The target is a Sce7726 family protein from Mycobacteriales. Its binding site pairs an exposed strand edge with a neighbouring helix, mixing hydrophobic patches with many charged side chains.

Target sequence: MSYSAGMRDVDIRAALVEQLRREFDGDKIVNEMGLCLGATRVDVAVINGSLHGYEIKSDRDTLARLPAQIELYSKVLDFCTIVCGARYLDKVRKIVPPWWGIVETCDLDGTVILKQRRKPRRNRKCDSLAVAQLLWRDEAASLLKTRGEWVKARETRWHLWDRLAEWPITDLQLGVRSQLKVRPAW

Starting minibinder: VEIEVYRRGDNWIVFILFTRPGYPPYPVLALLSSSSSPSRILYIIRRIIEDERRRDNNGFDDDYYDR

Predicted complex (target, then binder):
């Protein structure tokens, strides 16, 4: 029996996480990862040789916040994918940039099905400061020290982020991911 | 078509990988309750395969295959 009320976020998230475990075996999966100093949170992230983000729009959600989420996620994530049902698929194709991936969610008589409709492409326009701001102060300090830079005990996270933002973007992205991979709690 | 069925926690996972020569594999994943019968699982598999064959005939989501 199919229900007209649509799939719940929790059911979609469970299926998505299982698909990600298969695709990215052994890689770190994070729920509700904060971005841009907490201005937004992506529903699911995967951290490996890239930073992947997945935004879930269940049938119970509106798309009202999606344009702002696209702007903020695109500052930070290497790959972005929207996960949505058929009712939103046509509208989503018009709203998200072409480099975003699309996963369609289907409810087949009470069963959640995920179908990959478009693979994401790599983001080429990440913002260095937004990437640096993913790190806690201690992580930012540790990363600077790997390059032999001195860090003052009372130097603020704002100053450390600014210093990291001057790094070549590829070096910064690699360093940030290395810190996020070993972060013990999320 | 490659099909894998396995249990994880309170769910059955059905993973179906559609292959087409010269194109990347196309995955479909279904999540079913652990209480689902074998006949329910087989029904879901059949429906997924039928739906994807209908999609191919109608040209839906051609962008995926053009990459």
């Amino acid at each position: 029996m199919s229900y007209s009320a649509g799939m719940r976020d929790v059911d979609i998230r469970a299926a998505l996480v299982e698909q990600l475990r298969r695709e990215f075996d052994g890689d770190k999966i994070v729920n509700e990862m904060g971005l841009c100093l907490g201005a937004t949170r992506v529903d699911v992230a995967v951290i490996n040789g890239s930073l992947h983000g997945y935004e879930i729009k269940s049938d119970r959600d509106t798309l009202a916040r999606l344009p702002a989420q696209i702007e903020l996620y695109s500052k930070v994530l290497d790959f972005c994918t929207i996960v949505c049902g058929a009712r939103y698929l046509d509208k989503v194709r018009k709203i998200v940039p072409p480099w975003w991936g699309i996963v369609e969610t289907c409810d087949l008589d009470g069963t959640v099905i995920l179908k990959q409709r478009r693979k994401p492409r790599r983001n080429r326009k990440c913002d260095s400061l937004a990437v640096a701001q993913l790190l806690w102060r201690d992580e930012a300090a540790s990363l600077l020290k790997t390059r032999g830079e001195w860090v003052k005990a009372r130097e603020t996270r704002w100053h450390l982020w600014d210093r990291l933002a001057e790094w070549p973007i590829t070096d910064l992205q690699l360093g940030v991911r290395s810190q996020l991979k070993v972060r013990p709690a999320w | 078509v490659e099909i894998e069925v396995y249990r994880r926690g309170d769910n059955w996972i059905v993973f179906i990988l559609f292959t087409r020569p010269g194109y990347p594999p196309y995955p479909v994943l279904a999540l079913l309750s652990s209480s689902s019968s074998p006949s329910r699982i087989l029904y879901i598999i059949r429906r997924i395969i039928e739906d994807e064959r209908r999609r191919d005939n109608n040209g839906f989501d051609d962008d995926y295959y053009d990459r």

The binder's third strand makes backbone hydrogen bonds with target Val112 and Leu114. Its sheet faces the target helix carrying Glu18 and Arg22, while its two helices lie along the target's strands. All structures and outcomes here come from computation, not experiment. Each round applies swaps to the baseline, the best design so far.

## Round 1

What verdict would you give p.Phe15Asp + p.Leu31Gln + p.Asp63Lys?

Unfavourable; predicted binding drops sharply. On the binder's second strand, Asp15 trades aromatic packing against target Arg22 for a salt bridge. On the third, Gln31 reaches target Glu18 and the Ala15 backbone, but loses leucine's packing on Ala14 and Ala15 and its backbone bond to Val112. Binder position 63 is peripheral either way. The new polar contacts seem poor compensation for lost packing and strand pairing.

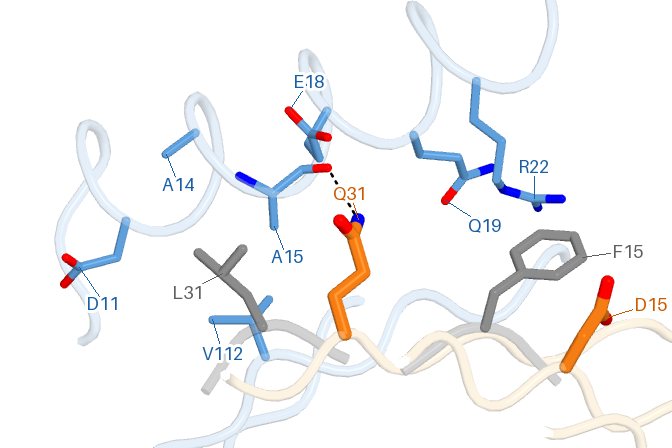
p.Leu31Gln + p.Phe15Asp, with old side chains gray, new ones orange, and target residues including Ala14, Ala15, Arg22 and Val112 blue. In every panel, a dashed line is a polar contact in that particular model; only those that persist from model to model count as bonds in the text.

## Round 2

Suppose p.Pro27Glu + p.Arg47Tyr + p.Asp61Tyr are introduced. What happens to binding?

It is predicted to improve, and this becomes the baseline. Unlike proline, binder Glu27 has a backbone NH, and it extends the strand pairing to target Gln116 while forming a salt bridge with Lys119. In the binder's first helix, Tyr47 gives up a salt bridge to target Asp109 but rests against Ile113 as well as Leu108. Binder Tyr61 loses the bridge to target Arg93. Longer pairing and broader packing plausibly outweigh these losses.

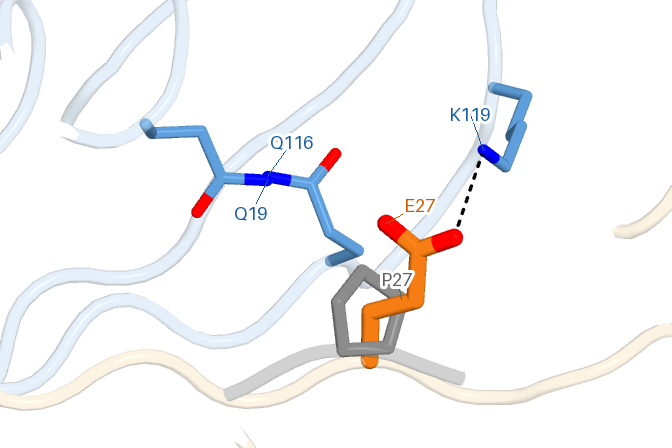
p.Pro27Glu beside target Gln19, Gln116 and Lys119.

## Round 3

Is p.Tyr26Glu + p.Arg55Ser + p.Phe60Tyr expected to increase affinity?

No; a large decrease is expected. The variant cannot be placed reliably on the target, so its contacts are unknown. In the baseline, binder Tyr26 lies against target Lys115 and Gln116, whereas binder Arg55 sits near like charges and Phe60 has no lasting partner. Losing the ring at 26 is a reasonable but unproven suspect.

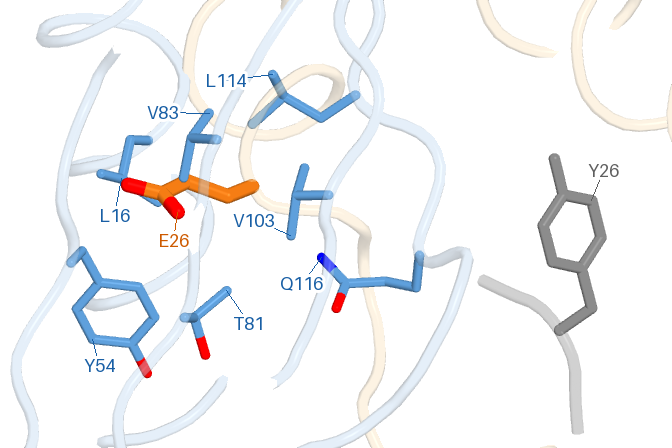
p.Tyr26Glu laid onto the baseline's pose, with target residues including Val103, Leu114 and Gln116.

## Round 4

How does p.Phe15Gln + p.Val28Tyr + p.Arg67Glu stack up against the baseline?

Far behind it in predicted binding. Binder Gln15 and Tyr28 still lie against target Arg22 and Lys115, respectively, and even add hydrogen bonds, while the binder's last residue stays free. These local contacts do not explain the drop. The cost may lie along the third strand, where binder Tyr26 loses its packing and Glu27 its bridge to target Lys119.

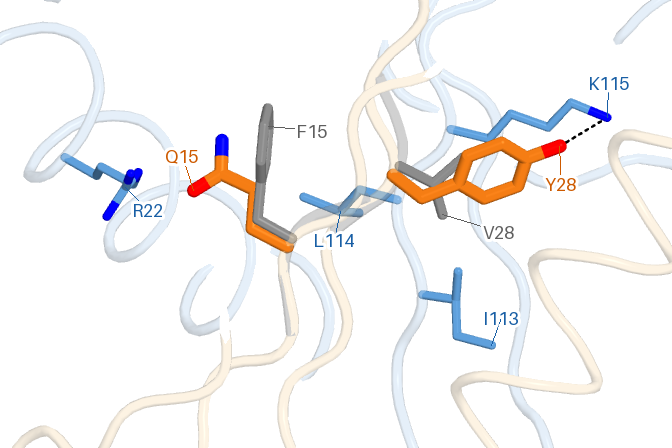
p.Val28Tyr + p.Phe15Gln with target Arg22, Ile113, Leu114 and Lys115.

## Round 5

What's the effect of p.Ile13Ser + p.Ile48Met + p.Tyr64Gln on binding?

Negative, by prediction. On the binder's second strand, Ser13 hydrogen-bonds to target Glu18 where isoleucine packs against it. In the first helix, Met48 loses contact with target Ile113. Binder position 64, unengaged in the baseline, only grazes target Lys119. Removing the branched hydrophobic side chains probably loosens the fit.

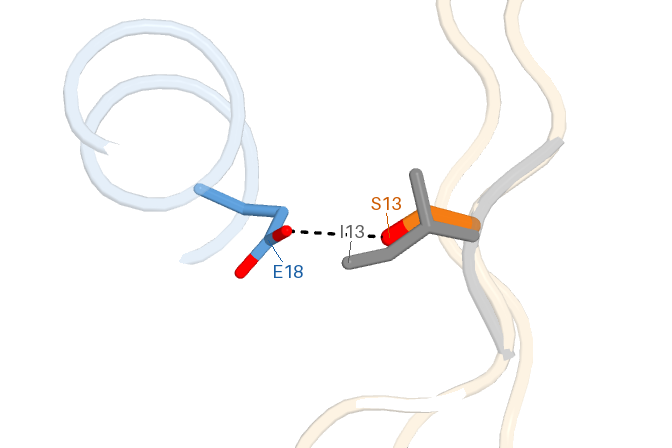
p.Ile13Ser next to target Glu18.

## Round 6

What's the binding outcome of p.Leu31Gly + p.Leu32Ile?

A predicted reduction. Binder Gly31 keeps the backbone bond to target Val112 but has no side chain to cover Ala14, Ala15 and Glu18. Binder Ile32 only brushes target Thr111, which leucine packs against, and binder Glu27 loses its links to target Gln116 and Lys119. Backbone pairing at this end appears to need side-chain support.

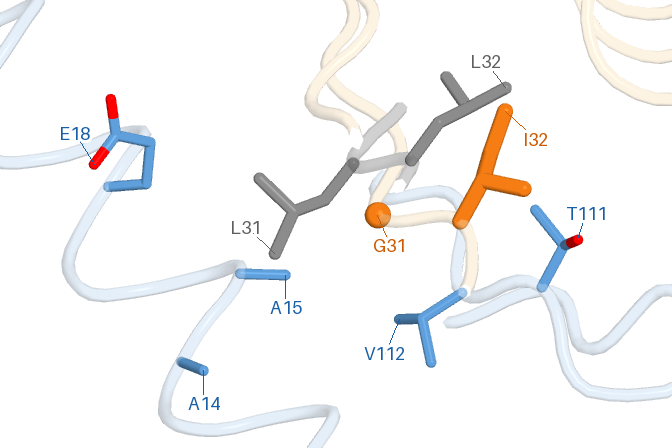
p.Leu31Gly + p.Leu32Ile with target Ala14, Ala15, Glu18, Thr111 and Val112.

## Round 7

What verdict would you give p.Tyr6Gln + p.Phe15Trp?

Neutral; predicted binding is flat, and the baseline stays. Binder Trp15 rests on target Arg22 as phenylalanine does, suggesting that either ring suits arginine's long chain and flat tip. On the binder's first strand, Gln6 gives up only a glancing touch on that arginine.

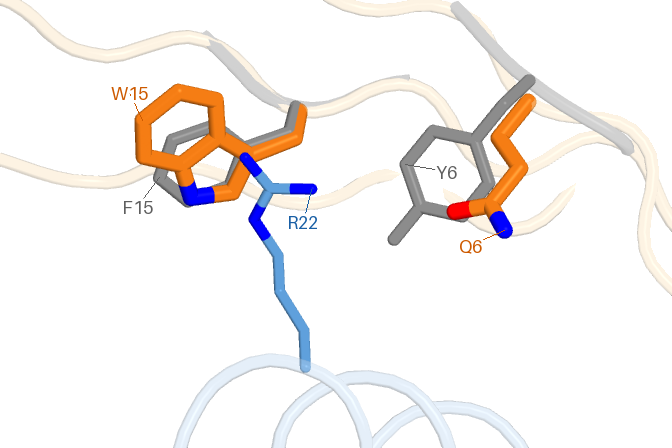
p.Phe15Trp + p.Tyr6Gln around target Arg22.

## Round 8

Suppose p.Leu29Lys + p.Ile44Thr are introduced. What happens to binding?

It is predicted to weaken greatly, and no trustworthy bound arrangement emerges. In the baseline, binder Leu29 sits midway along the paired strand, bonding to the backbone of target Leu114 and leaning on Gln19. Binder Ile44 covers target Leu108 and Thr111. Adding charge and polarity at such packed positions likely carries a desolvation cost, though neither swap is tested alone.

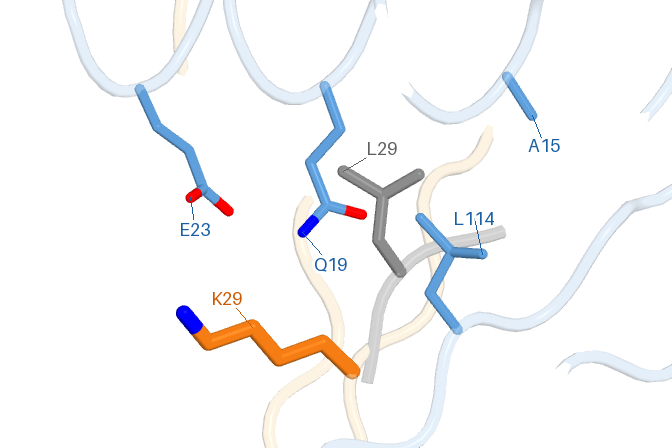
p.Leu29Lys with target Ala15, Gln19, Glu23 and Leu114.

## Round 9

Is p.Glu27Pro + p.Tyr65Glu expected to increase affinity?

No; a decrease is expected. Restoring binder Pro27 removes the backbone bond to target Gln116 and the bridge to Lys119. In the binder's tail, Glu65 loses tyrosine's contacts with target Arg93 and Arg118, despite its complementary charge. This fits the idea that proline cuts the pairing short, although the tail may share the blame.

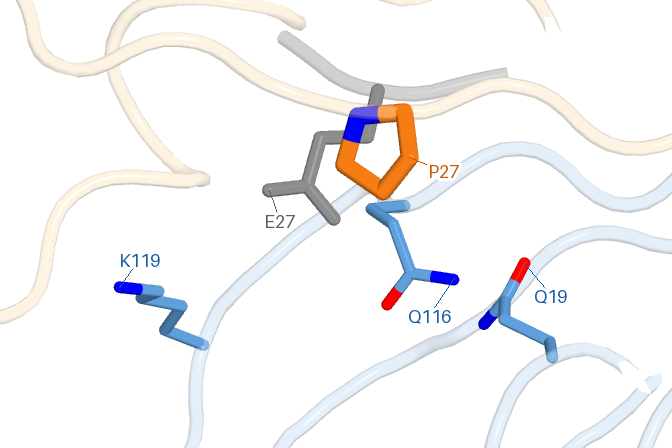
p.Glu27Pro beside target Gln19, Gln116 and Lys119.

## Round 10

How does p.Glu4Phe + p.Phe15Asp stack up against the baseline?

Far behind it in modelled binding. Binder Asp15 contacts target Arg22 and forms a salt bridge, while first-strand Phe4 loses glutamate's bridge to that arginine and finds no partner. Elsewhere, binder Tyr26 loses its packing and Glu27 switches from target Lys119 to Arg22. The ring and the acid apparently cannot trade places.

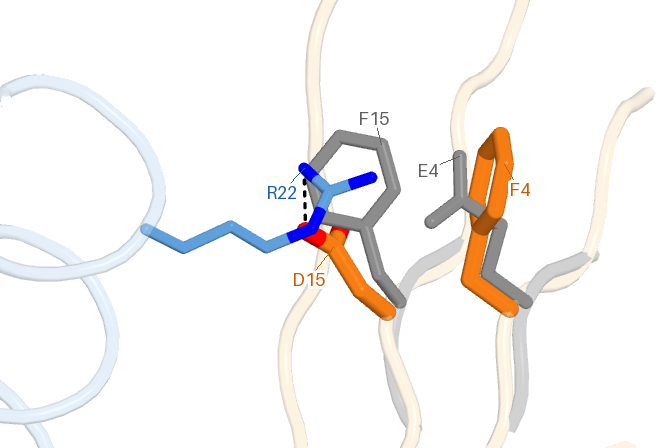
p.Phe15Asp + p.Glu4Phe around target Arg22.

## Round 11

What's the effect of p.Glu27Trp + p.Tyr64Phe on binding?

Positive, by prediction, and both swaps join the baseline. Binder Trp27 sacrifices the bridge to target Lys119 but keeps the backbone pairing and spreads over Gln19, Val103, Leu114 and Gln116. In the binder's second helix, Phe64 settles against target Leu89, Arg93, Ile102 and Arg117, whereas the baseline's tyrosine has no stable contact. Both rings plausibly bury hydrophobic surface, and their contributions cannot be separated.

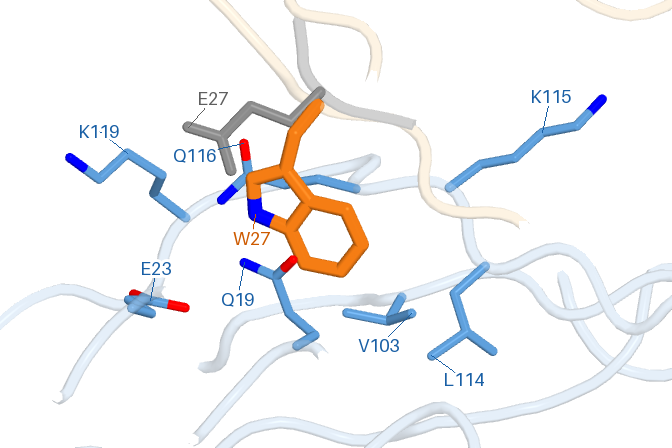
p.Glu27Trp among target residues including Gln19, Val103, Leu114 and Gln116.

## Round 12

What's the binding outcome of p.Pro24Leu + p.Arg55Tyr?

No meaningful shift is predicted, so neither swap is kept. Binder loop position 24 stays out of contact. In the first helix, Tyr55 lies against target Arg117, removing a positive charge near Lys115 and Arg117 but also a salt bridge to Glu104. Binder Phe64 loses some packing too. Gains and losses may cancel.

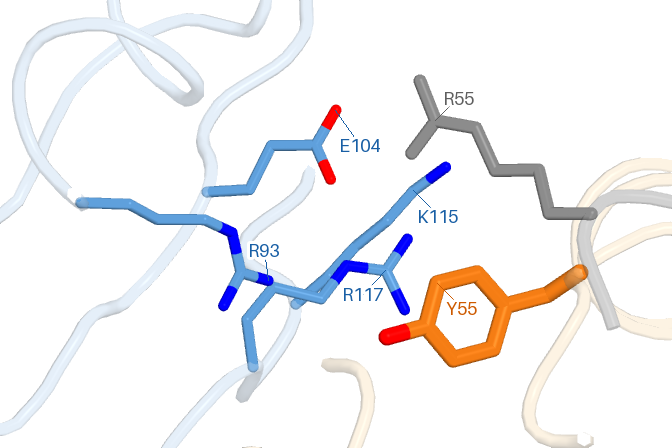
p.Arg55Tyr with target Arg93, Glu104, Lys115 and Arg117.

## Round 13

What verdict would you give p.Phe15Tyr + p.Arg55Tyr?

Neutral; computed binding is level, and the baseline holds. Binder Tyr15 preserves the packing on target Arg22, again suggesting that the choice of ring matters little. Binder Tyr55 repeats its trade of the bridge to target Glu104 for contact with Arg117, with no evident net benefit.

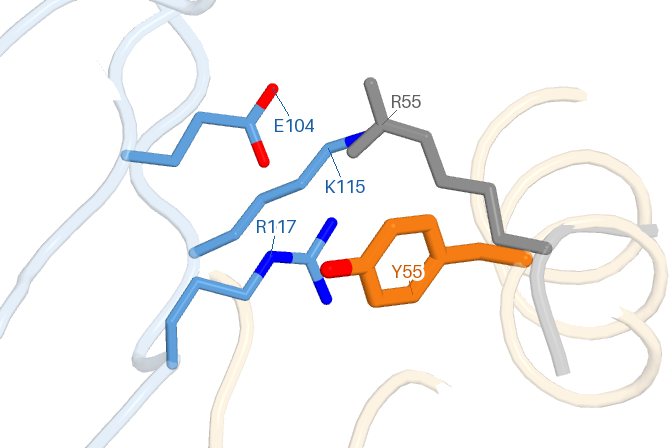
p.Arg55Tyr near target Glu104, Lys115 and Arg117.

## Round 14

Suppose p.Arg8Lys + p.Tyr47Trp + p.Phe60Asp are introduced. What happens to binding?

Little change is predicted, and the swaps are set aside. Binder Lys8 retains the salt bridge to target Glu18 without crowding Arg21. Binder Trp47 keeps target Leu108 and adds Ile113, while Asp60 in the binder's second helix loses packing on target Leu89 and Arg117. That loss is presumably small or offset.

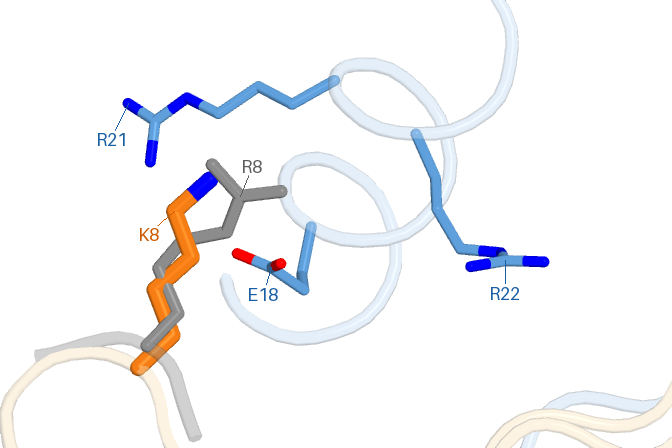
p.Arg8Lys with target Glu18, Arg21 and Arg22.

## Round 15

Is p.Arg40Lys + p.Arg55Asn expected to increase affinity?

No; essentially no change is expected, and the baseline stands. Binder Lys40 loses arginine's hydrogen bonds to target Thr111 and the backbone of Leu108 and Asp109. Binder Asn55 sheds both the attraction to target Glu104 and the nearby like charges. These polar contacts of the first helix seem to add little overall.

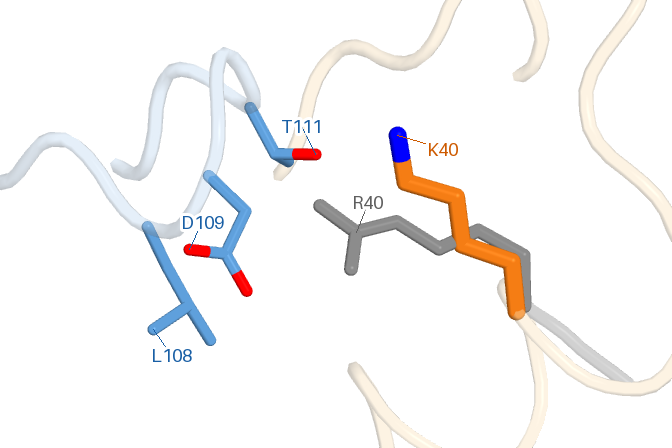
p.Arg40Lys beside target Leu108, Asp109 and Thr111.

## What this target wants

The best design comes from round 11 and is predicted to bind far better than the start. It carries p.Pro27Trp + p.Arg47Tyr + p.Asp61Tyr + p.Tyr64Phe.

Final sequence: VEIEVYRRGDNWIVFILFTRPGYPPYWVLALLSSSSSPSRILYIIRYIIEDERRRDNNGFYDDFYDR

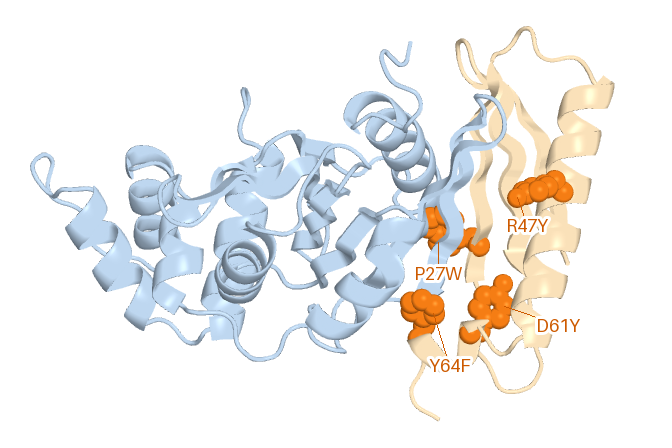
The final complex, with the target pale blue, the binder pale orange, and side chains that differ from the start as orange spheres.

The predictions favour a binder strand whose positions 27, 29 and 31 pair with target Gln116, Leu114 and Val112, supported by tryptophan at 27 and leucines at 29 and 31. Binder Tyr26, Val28 and Leu32 fill out this strand's packing.

Facing the target helix, they favour an aromatic ring at binder position 15 against target Arg22, with binder Ile13, an acid at 4 and a base at 8 nearby. In the binder's helices, they favour Ile44, Ile48 and a ring at 47 over target Leu108 and Ile113, plus phenylalanine at 64 against target Leu89 and Ile102. Binder Asp51 and Glu52 complement target Lys115 and Arg117, while binder positions 24, 40 and 55 tolerate some variation.

Because swaps always come in groups, these preferences are inferences. They argue against proline at 27, glycine at 31, and charged or small polar replacements for the packed residues of the sheet, even when the replacement offers a new hydrogen bond or salt bridge.